# Tuning a nanobody against a DUF4219 domain-containing protein

The target, a DUF4219 domain-containing protein from rosids: MGKRSLPFHYPLLTKDNYDSWSICVKAILGSQGAWEIVSSGYEVPEDEMNLNQGQKDALEKNQKKDQHAISIIHQCLNDLTFEYVANTTTSKEAWDILGKSFKGVEKVKKIRVQTLISEFEAL

The starting nanobody, numbered sequentially along its chain: QVQLAESGGGLVQPGGSLRLSCSASGGRSTIYLMGWYRQAPGKQRELVASINLVIEGVTNYADSVKGRFTISRDNVEKRVYLEMNNLKPEDTAVYYCNAETVKGDYWGQGTQVTVSS

Structure prediction before any mutation:
Amino acid sequence: MGKRSLPFHYPLLTKDNYDSWSICVKAILGSQGAWEIVSSGYEVPEDEMNLNQGQKDALEKNQKKDQHAISIIHQCLNDLTFEYVANTTTSKEAWDILGKSFKGVEKVKKIRVQTLISEFEAL
Amino acid sequence: QVQLAESGGGLVQPGGSLRLSCSASGGRSTIYLMGWYRQAPGKQRELVASINLVIEGVTNYADSVKGRFTISRDNVEKRVYLEMNNLKPEDTAVYYCNAETVKGDYWGQGTQVTVSS
Repeated sequence: MGKRSLPFHYPLLTKDNYDSWSICVKAILGSQGAWEIVSSGYEVPEDEMNLNQGQKDALEKNQKKDQHAISIIHQCLNDLTFEYVANTTTSKEAWDILGKSFKGVEKVKKIRVQTLISEFEAL
Repeated sequence: QVQLAESGGGLVQPGGSLRLSCSASGGRSTIYLMGWYRQAPGKQRELVASINLVIEGVTNYADSVKGRFTISRDNVEKRVYLEMNNLKPEDTAVYYCNAETVKGDYWGQGTQVTVSS
């Protein structure tokens, strides 16, 4: 039995599939109205005591939407990657870390393959 | 604000070994990449080795140290190690720990490694 329930087919992030993974996860988040809070974030006040009731209601709405978004992202990760992003404050931070971490890996792999092809052709 | 503390530098004979350690503390930013750079007098700072903290098994090495240096990490603490074997005089430099976060890069104060007879 796994640690998490997967009610839909969520793509799992690997070091090889970030580009396609991110397109799919963006679409899932967008279909649930949650992509904007991931891509743009929301204002996190330093002191909630100075907020009026309208501001408190808006903050709670954003926090709930953000929690929904990050729960979707977490379901698309293996346990090691989940543990590193679980300490993030917002879904935007988690998303940005994944992008920075995984885009570099795919780029290096593509360059290595092209180098091997070039060396073979020179034989 | 992430703070980095390096240790393990020193004087060693050619062919010898050293182990550098770097620990990260403080700050709320998630560190996704840690590594070591070095700078010899009169030269530019260069990457020695780096390790991805998010993706298991992803490391990078400068060509000049491949097969001699190994970077590793401690999963419990945000700490990385650089095992330096078969050291050569050209490895003499100040070694700096680096940590990358989405908010910026952080650097240690440096630890001197000297390889001399």

All structures and binding effects here are predicted by computation, not measured.

## 1. Tyr32Glu and Leu53Ile

Q: In brief, what should the binder substitutions Tyr32Glu and Leu53Ile do to binding?

A: They are expected to diminish it greatly. Tyr32 in CDR1 rests against target Lys100, and Leu53 in CDR2 against target Tyr84. The candidate has no reliable pose, and we cannot separate the two effects.

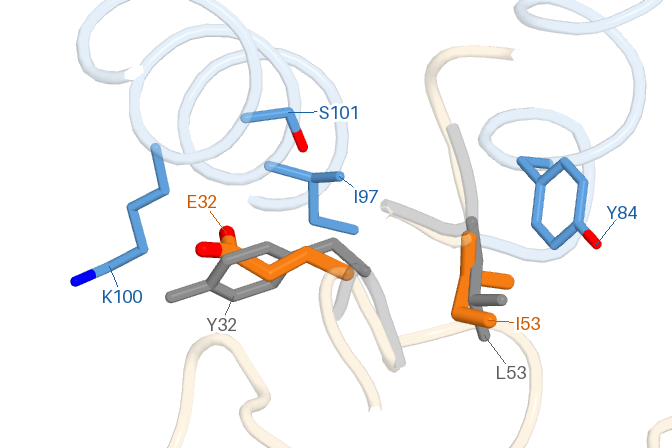
Tyr32Glu and Leu53Ile overlaid on the parent's pose near target Tyr84 and Lys100, with old side chains gray, new ones orange and target residues blue. In every panel, a dashed line is a polar contact in that particular model; the text follows the consensus of the predictions, so the two can differ.

## 2. Ile31Phe

Q: Would Ile31Phe, in CDR1, hurt binding?

A: No, it is predicted to help, and this becomes the parent sequence. Both side chains only graze target Tyr84, but the pose moves. Binder Val54 gains target Phe102 and loses its backbone hydrogen bond to Thr81, while binder Ile55 leaves Lys15 and Ser101. These exchanges do not clearly explain the gain.

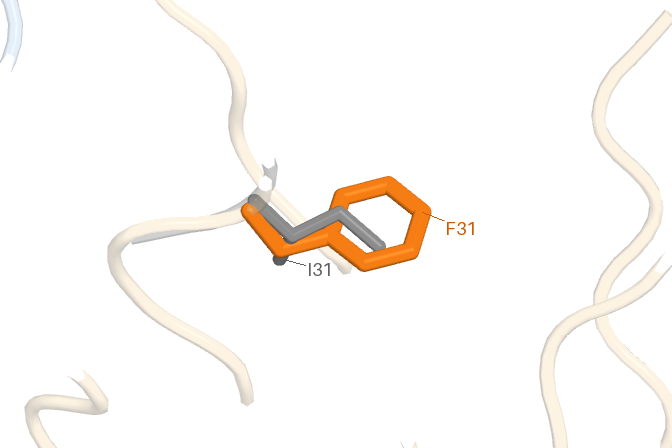
Ile31Phe in the new pose, with no target residue near enough to draw.

## 3. Leu53Met

Q: Does Leu53Met enhance binding?

A: No, predicted binding is about the same, so we keep leucine. Methionine also lies against target Tyr84, suggesting that either hydrophobic side chain can reach the ring.

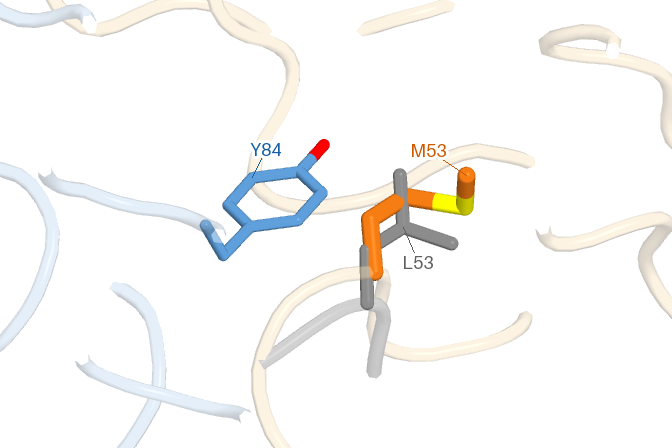
Leu53Met beside target Tyr84.

## 4. Asp105Asn

Q: Suppose we introduce Asp105Asn in CDR3. What happens?

A: Little change is predicted, and the parent sequence stands. Neither residue keeps steady contact with the target, which may be why removing the charge hardly matters.

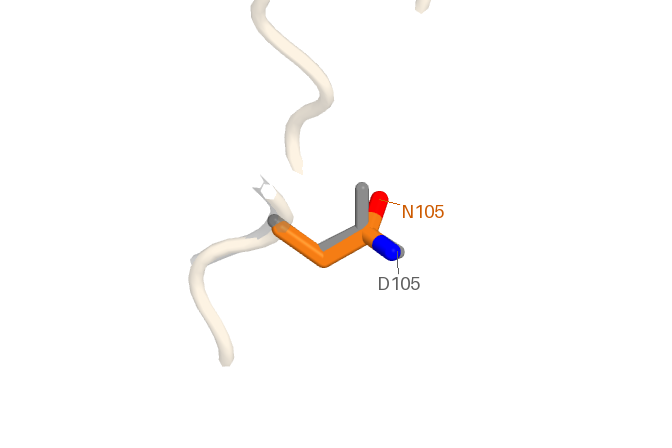
Asp105Asn, with no target residue within drawing range.

## 5. Ile55Ser

Q: What is the expected effect of Ile55Ser, in CDR2?

A: It should diminish binding, so isoleucine stays. Ile55 sits against target Phe102 and Val105, whereas serine yields no trustworthy pose. A small polar side chain probably covers this greasy patch poorly.

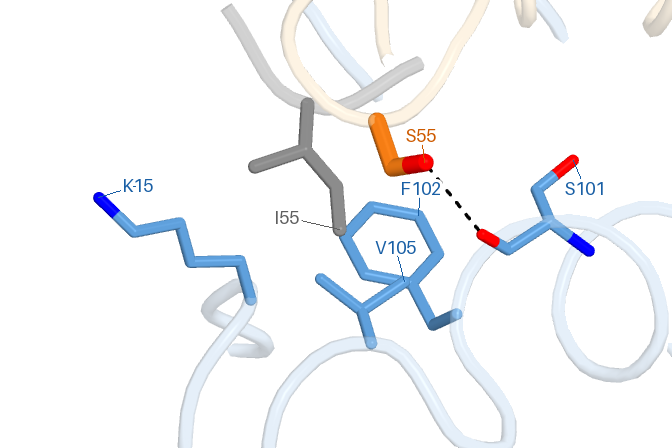
Ile55Ser near target Lys15, Ser101, Phe102 and Val105.

## 6. Tyr32Asn

Q: Would Tyr32Asn hurt the binder's grip?

A: Yes, it is predicted to, and we keep tyrosine. In a shifted pose, asparagine still touches target Lys100, adds contact with Ile97, and hydrogen-bonds to Ser101 and the Ile97 backbone. Binder Ile55 also regains target Lys15. Apparently these gains cannot replace a broad ring lying along lysine's hydrocarbon stem.

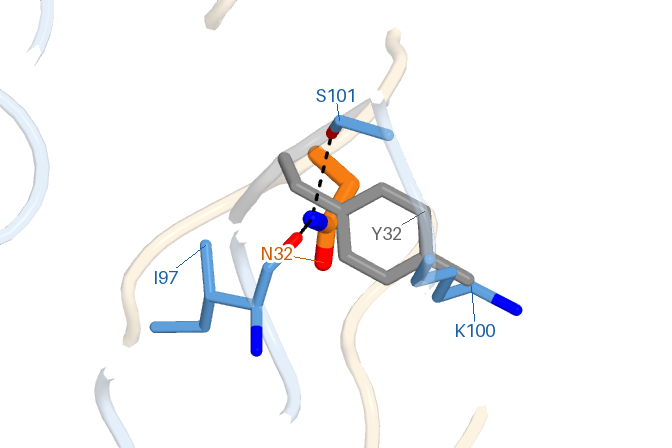
Tyr32Asn among target Ile97, Lys100 and Ser101.

## 7. Tyr32Asp

Q: Does Tyr32Asp strengthen binding?

A: No, predicted binding falls sharply, with no dependable pose, and the parent sequence remains. An acid might seem a natural partner for target Lys100, but aspartate gives up the ring and may pay heavily for burying its charge.

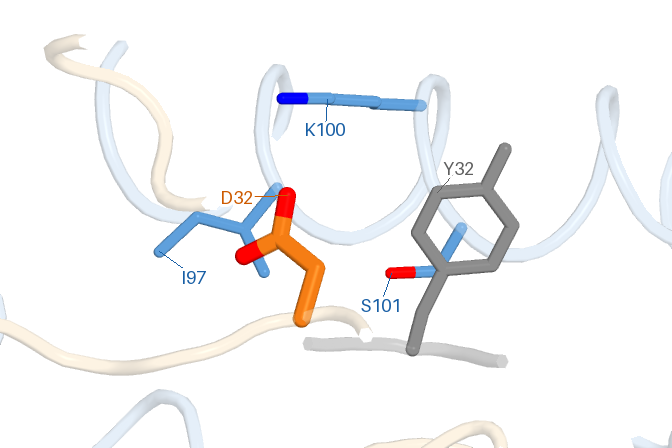
Tyr32Asp near target Ile97, Lys100 and Ser101.

## 8. Asn52Thr and Val102Tyr

Q: Suppose we make Asn52Thr and Val102Tyr together. What follows?

A: Binding is predicted to weaken, so neither is kept. Asn52 in CDR2 hydrogen-bonds to the backbone of target Ser101, and Val102 in CDR3 nestles against target Asp96 and Ile97. No convincing pose emerges; a lost bond, crowding or both could be responsible.

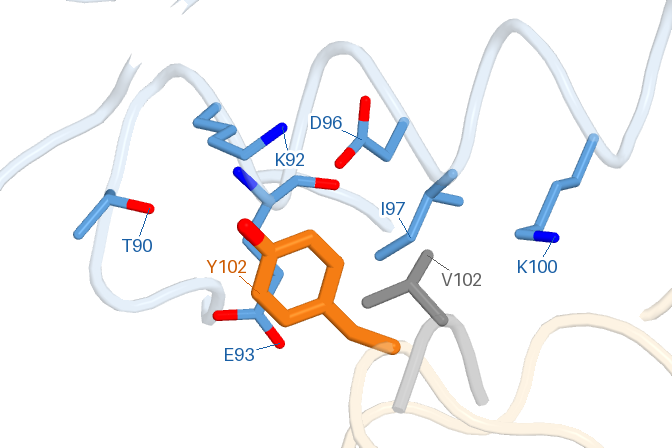
Val102Tyr overlaid on the parent's pose near target Glu93, Asp96, Ile97 and Lys100.

## 9. Leu53Val and Asp105Asn

Q: What should we expect from Leu53Val with Asp105Asn?

A: Weaker predicted binding, so both are dropped. Valine still meets target Tyr84, position 105 stays off the interface, and binder Arg28 gains a hydrogen bond to the backbone of target Asn87. Since Asp105Asn alone was neutral, valine is the likelier cause, perhaps being too short to cover the ring well.

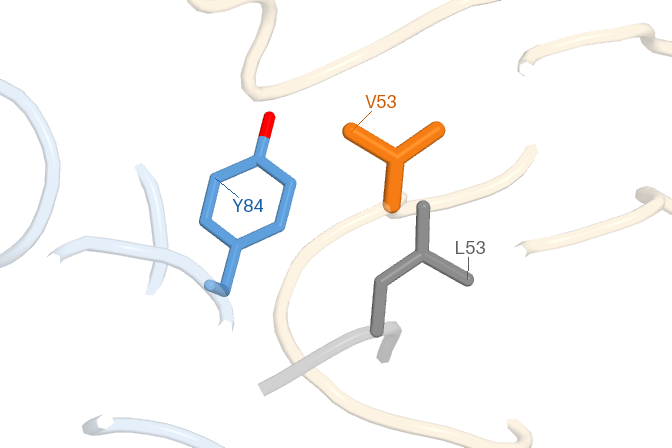
Leu53Val beside target Tyr84.

## 10. Ile55Val

Q: Would Ile55Val hurt binding?

A: No, it should actually help, and this candidate becomes the parent sequence. Valine keeps target Phe102 and Val105 and adds Lys15 and Ser101. One carbon smaller but still hydrophobic, it may let the loop settle closer.

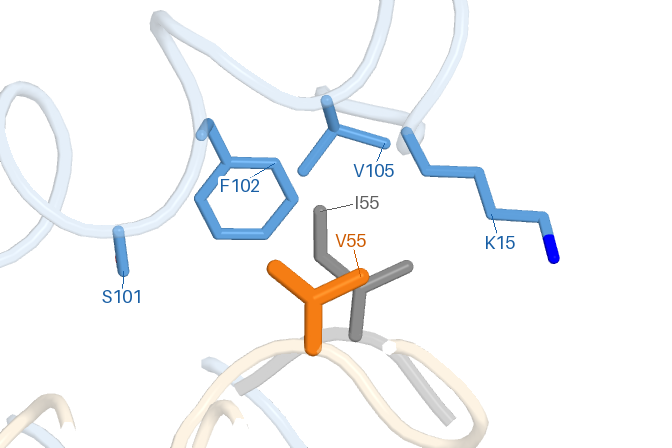
Ile55Val among target Lys15, Ser101, Phe102 and Val105.

## 11. Tyr32Ser

Q: Does Tyr32Ser enhance binding?

A: No, it is predicted to reduce it, so tyrosine stays. Serine retains the parent's contacts with target Lys100 and Ser101 and hydrogen-bonds to the latter. Target Lys100 also gains a salt bridge with binder Glu100 and contact with binder Val102, though binder Thr30 leaves Tyr84. Again, polar bonds seem a poor trade for the ring.

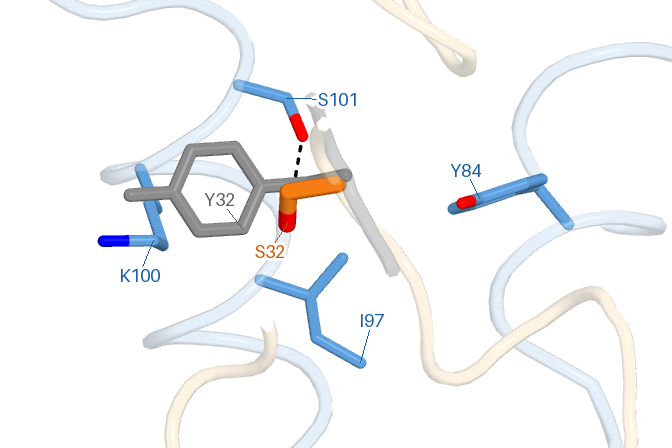
Tyr32Ser near target Tyr84, Ile97, Lys100 and Ser101.

## 12. Arg28Leu

Q: Suppose CDR1 carries Arg28Leu. What happens to binding?

A: It would likely weaken in the model, so arginine stays. Arg28 only brushes target Asn87, while leucine makes no lasting contact, and binder Thr30 loses target Tyr84. The cost may lie in how the loop sits.

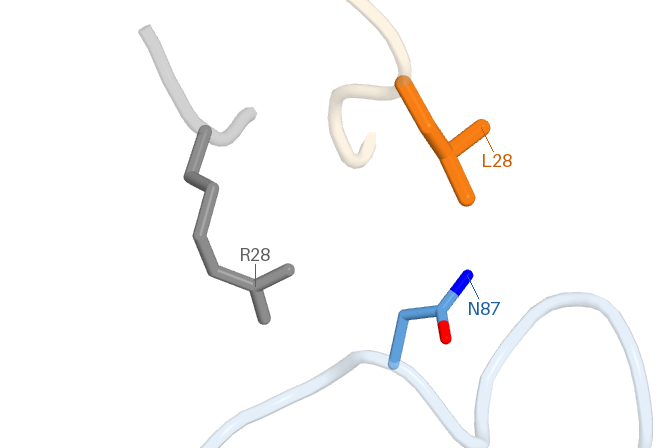
Arg28Leu near target Asn87, with the old binder overlaid on the new pose.

## 13. Phe31Leu

Q: Briefly, what is the expected effect of Phe31Leu?

A: Essentially none, and phenylalanine is retained. Position 31 now hydrogen-bonds to target Tyr84 through its backbone, which leucine does too. Binder Lys103 gains a salt bridge with target Glu93 while binder Thr30 loses Tyr84 and Ile97, changes that may cancel.

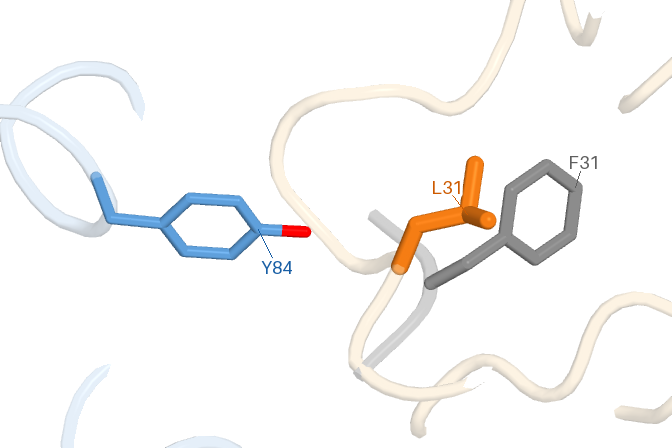
Phe31Leu beside target Tyr84.

## 14. Val55Tyr and Val58Leu

Q: Would Val55Tyr with Val58Leu hurt binding?

A: Yes, the predicted loss is large, and both CDR2 valines stay. Val55 fits against target Lys15, Ser101, Phe102 and Val105, and Val58 also touches Val105. The candidate finds no credible pose. Crowding is plausible, though we cannot blame either substitution alone.

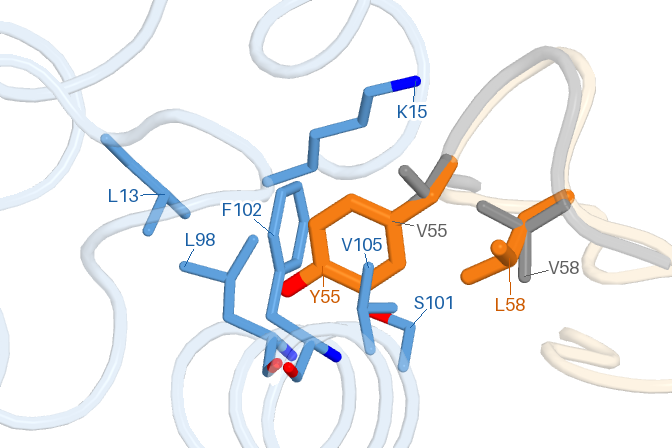
Val55Tyr and Val58Leu overlaid on the parent's pose near target Lys15, Ser101, Phe102 and Val105.

## 15. Val102Glu

Q: Does Val102Glu improve binding?

A: No, it is predicted to reduce it severely, leaving no reliable pose, so valine stays. Valine leans on target Asp96 and Ile97. Glutamate would probably be repelled by the first and suit the hydrophobic second poorly.

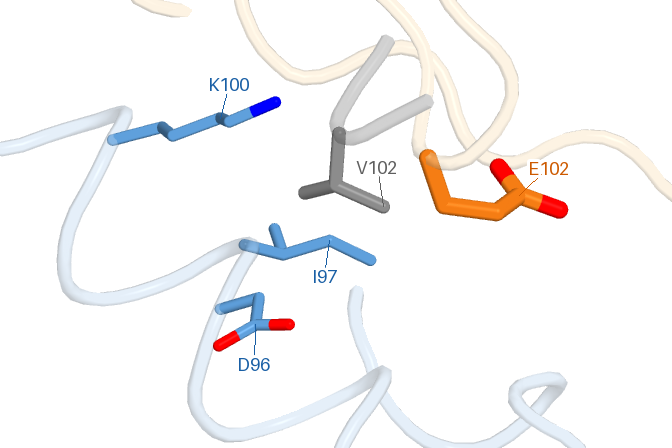
Val102Glu near target Asp96, Ile97 and Lys100.

## 16. Glu56Asp

Q: Suppose we shorten a CDR2 acid with Glu56Asp. What then?

A: Hardly any change is predicted, and the parent sequence stands. Both acids only skim target Lys15, so their length seems unimportant.

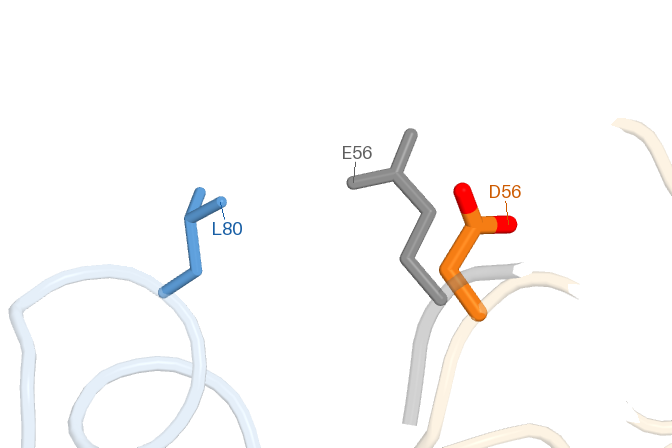
Glu56Asp near target Leu80.

## 17. Thr30Val and Glu100Lys

Q: What is the expected effect of Thr30Val with Glu100Lys?

A: They should enhance binding, and both enter the parent sequence. In CDR1, swapping threonine's hydroxyl for a methyl keeps target Tyr84 and Ile97 and adds Asn87 and Thr88. Binder position 100, in CDR3, has no stable target contact with either charge. Closer hydrophobic packing is a plausible explanation, but neither substitution is tested alone.

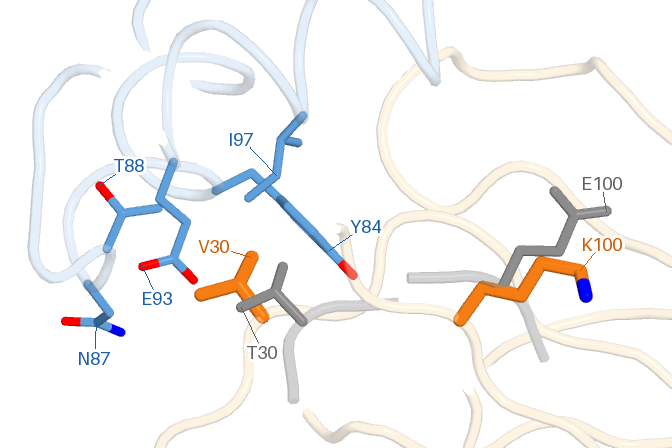
Thr30Val and Glu100Lys near target Tyr84, Asn87, Thr88, Glu93 and Ile97.

## 18. Glu56Asp

Q: Would Glu56Asp hurt this updated parent sequence?

A: No, the prediction shows no real effect, and glutamate stays. The glancing contact with target Lys15 becomes a backbone hydrogen bond, with no evident benefit.

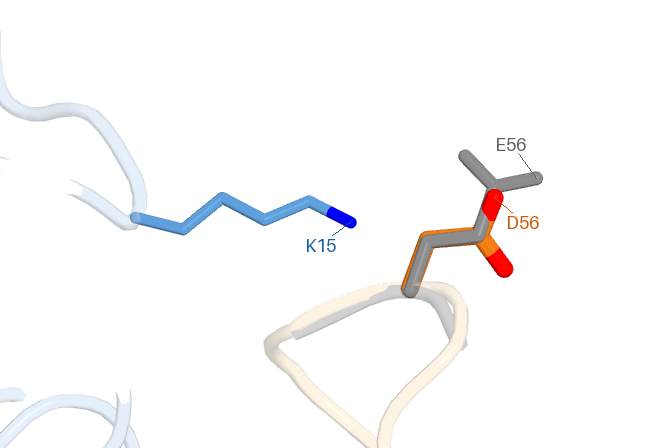
Glu56Asp beside target Lys15.

## 19. Asn52Val and Val102Leu

Q: Does Asn52Val with Val102Leu enhance binding?

A: No, predicted binding drops steeply, and neither is kept. Val52 loses the hydrogen bond to the target's Ser101 backbone, only grazing Ser101 and Val105. Leu102 adds target Glu93 and Lys100 to Asp96 and Ile97. CDR2 contacts also rearrange: binder Val54 trades Phe102 for Thr81 and Leu98, Val55 leaves Ser101, and Val58 gains Lys15. The lost bond may matter, but the two effects are entangled.

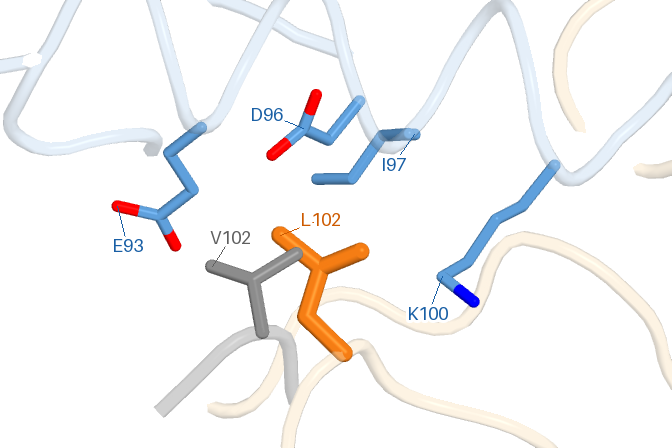
Val102Leu among target Glu93, Asp96, Ile97 and Lys100.

## What the predictions favor

The best design is candidate 17, carrying Thr30Val, Ile31Phe, Ile55Val and Glu100Lys. Its predicted binding is far better than the starting nanobody's, with moderate confidence in the interface.

Final sequence: QVQLAESGGGLVQPGGSLRLSCSASGGRSVFYLMGWYRQAPGKQRELVASINLVVEGVTNYADSVKGRFTISRDNVEKRVYLEMNNLKPEDTAVYYCNAKTVKGDYWGQGTQVTVSS

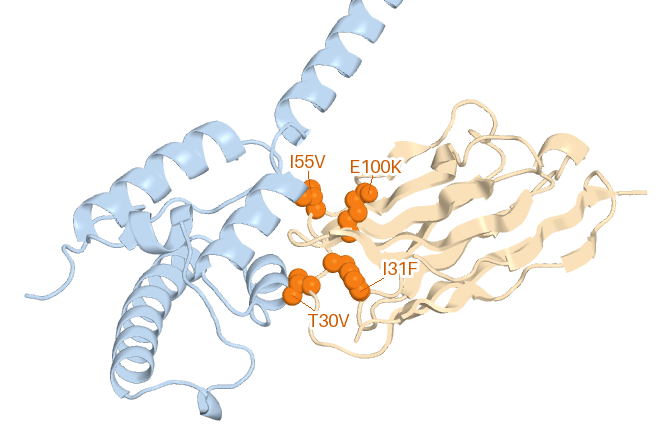
The final complex, with the target pale blue, the binder pale orange and changed side chains as orange spheres.

The predictions favor snug, largely hydrophobic contact with the target's helices. Around target Tyr84, that means valine at binder position 30 (tested only alongside Glu100Lys), phenylalanine or leucine at 31, and leucine or methionine at 53. Against target Lys100 and Ser101, tyrosine at 32 beats every polar replacement tried.

Binder valines 54, 55 and 58 cover the patch around target Phe102 and Val105, with valine preferred to isoleucine or serine at 55. Binder Val102 covers target Asp96 and Ile97. Asn52, bonded to the target's Ser101 backbone, seems worth keeping, although it is only ever changed in pairs. Arg28 outperforms leucine, while the conservative changes at binder positions 56 and 105 make little difference.

Above all, the predictions argue against acids at binder positions 32 and 102, enlarging 55 and 58 together, and trading the Tyr32 ring for extra hydrogen bonds.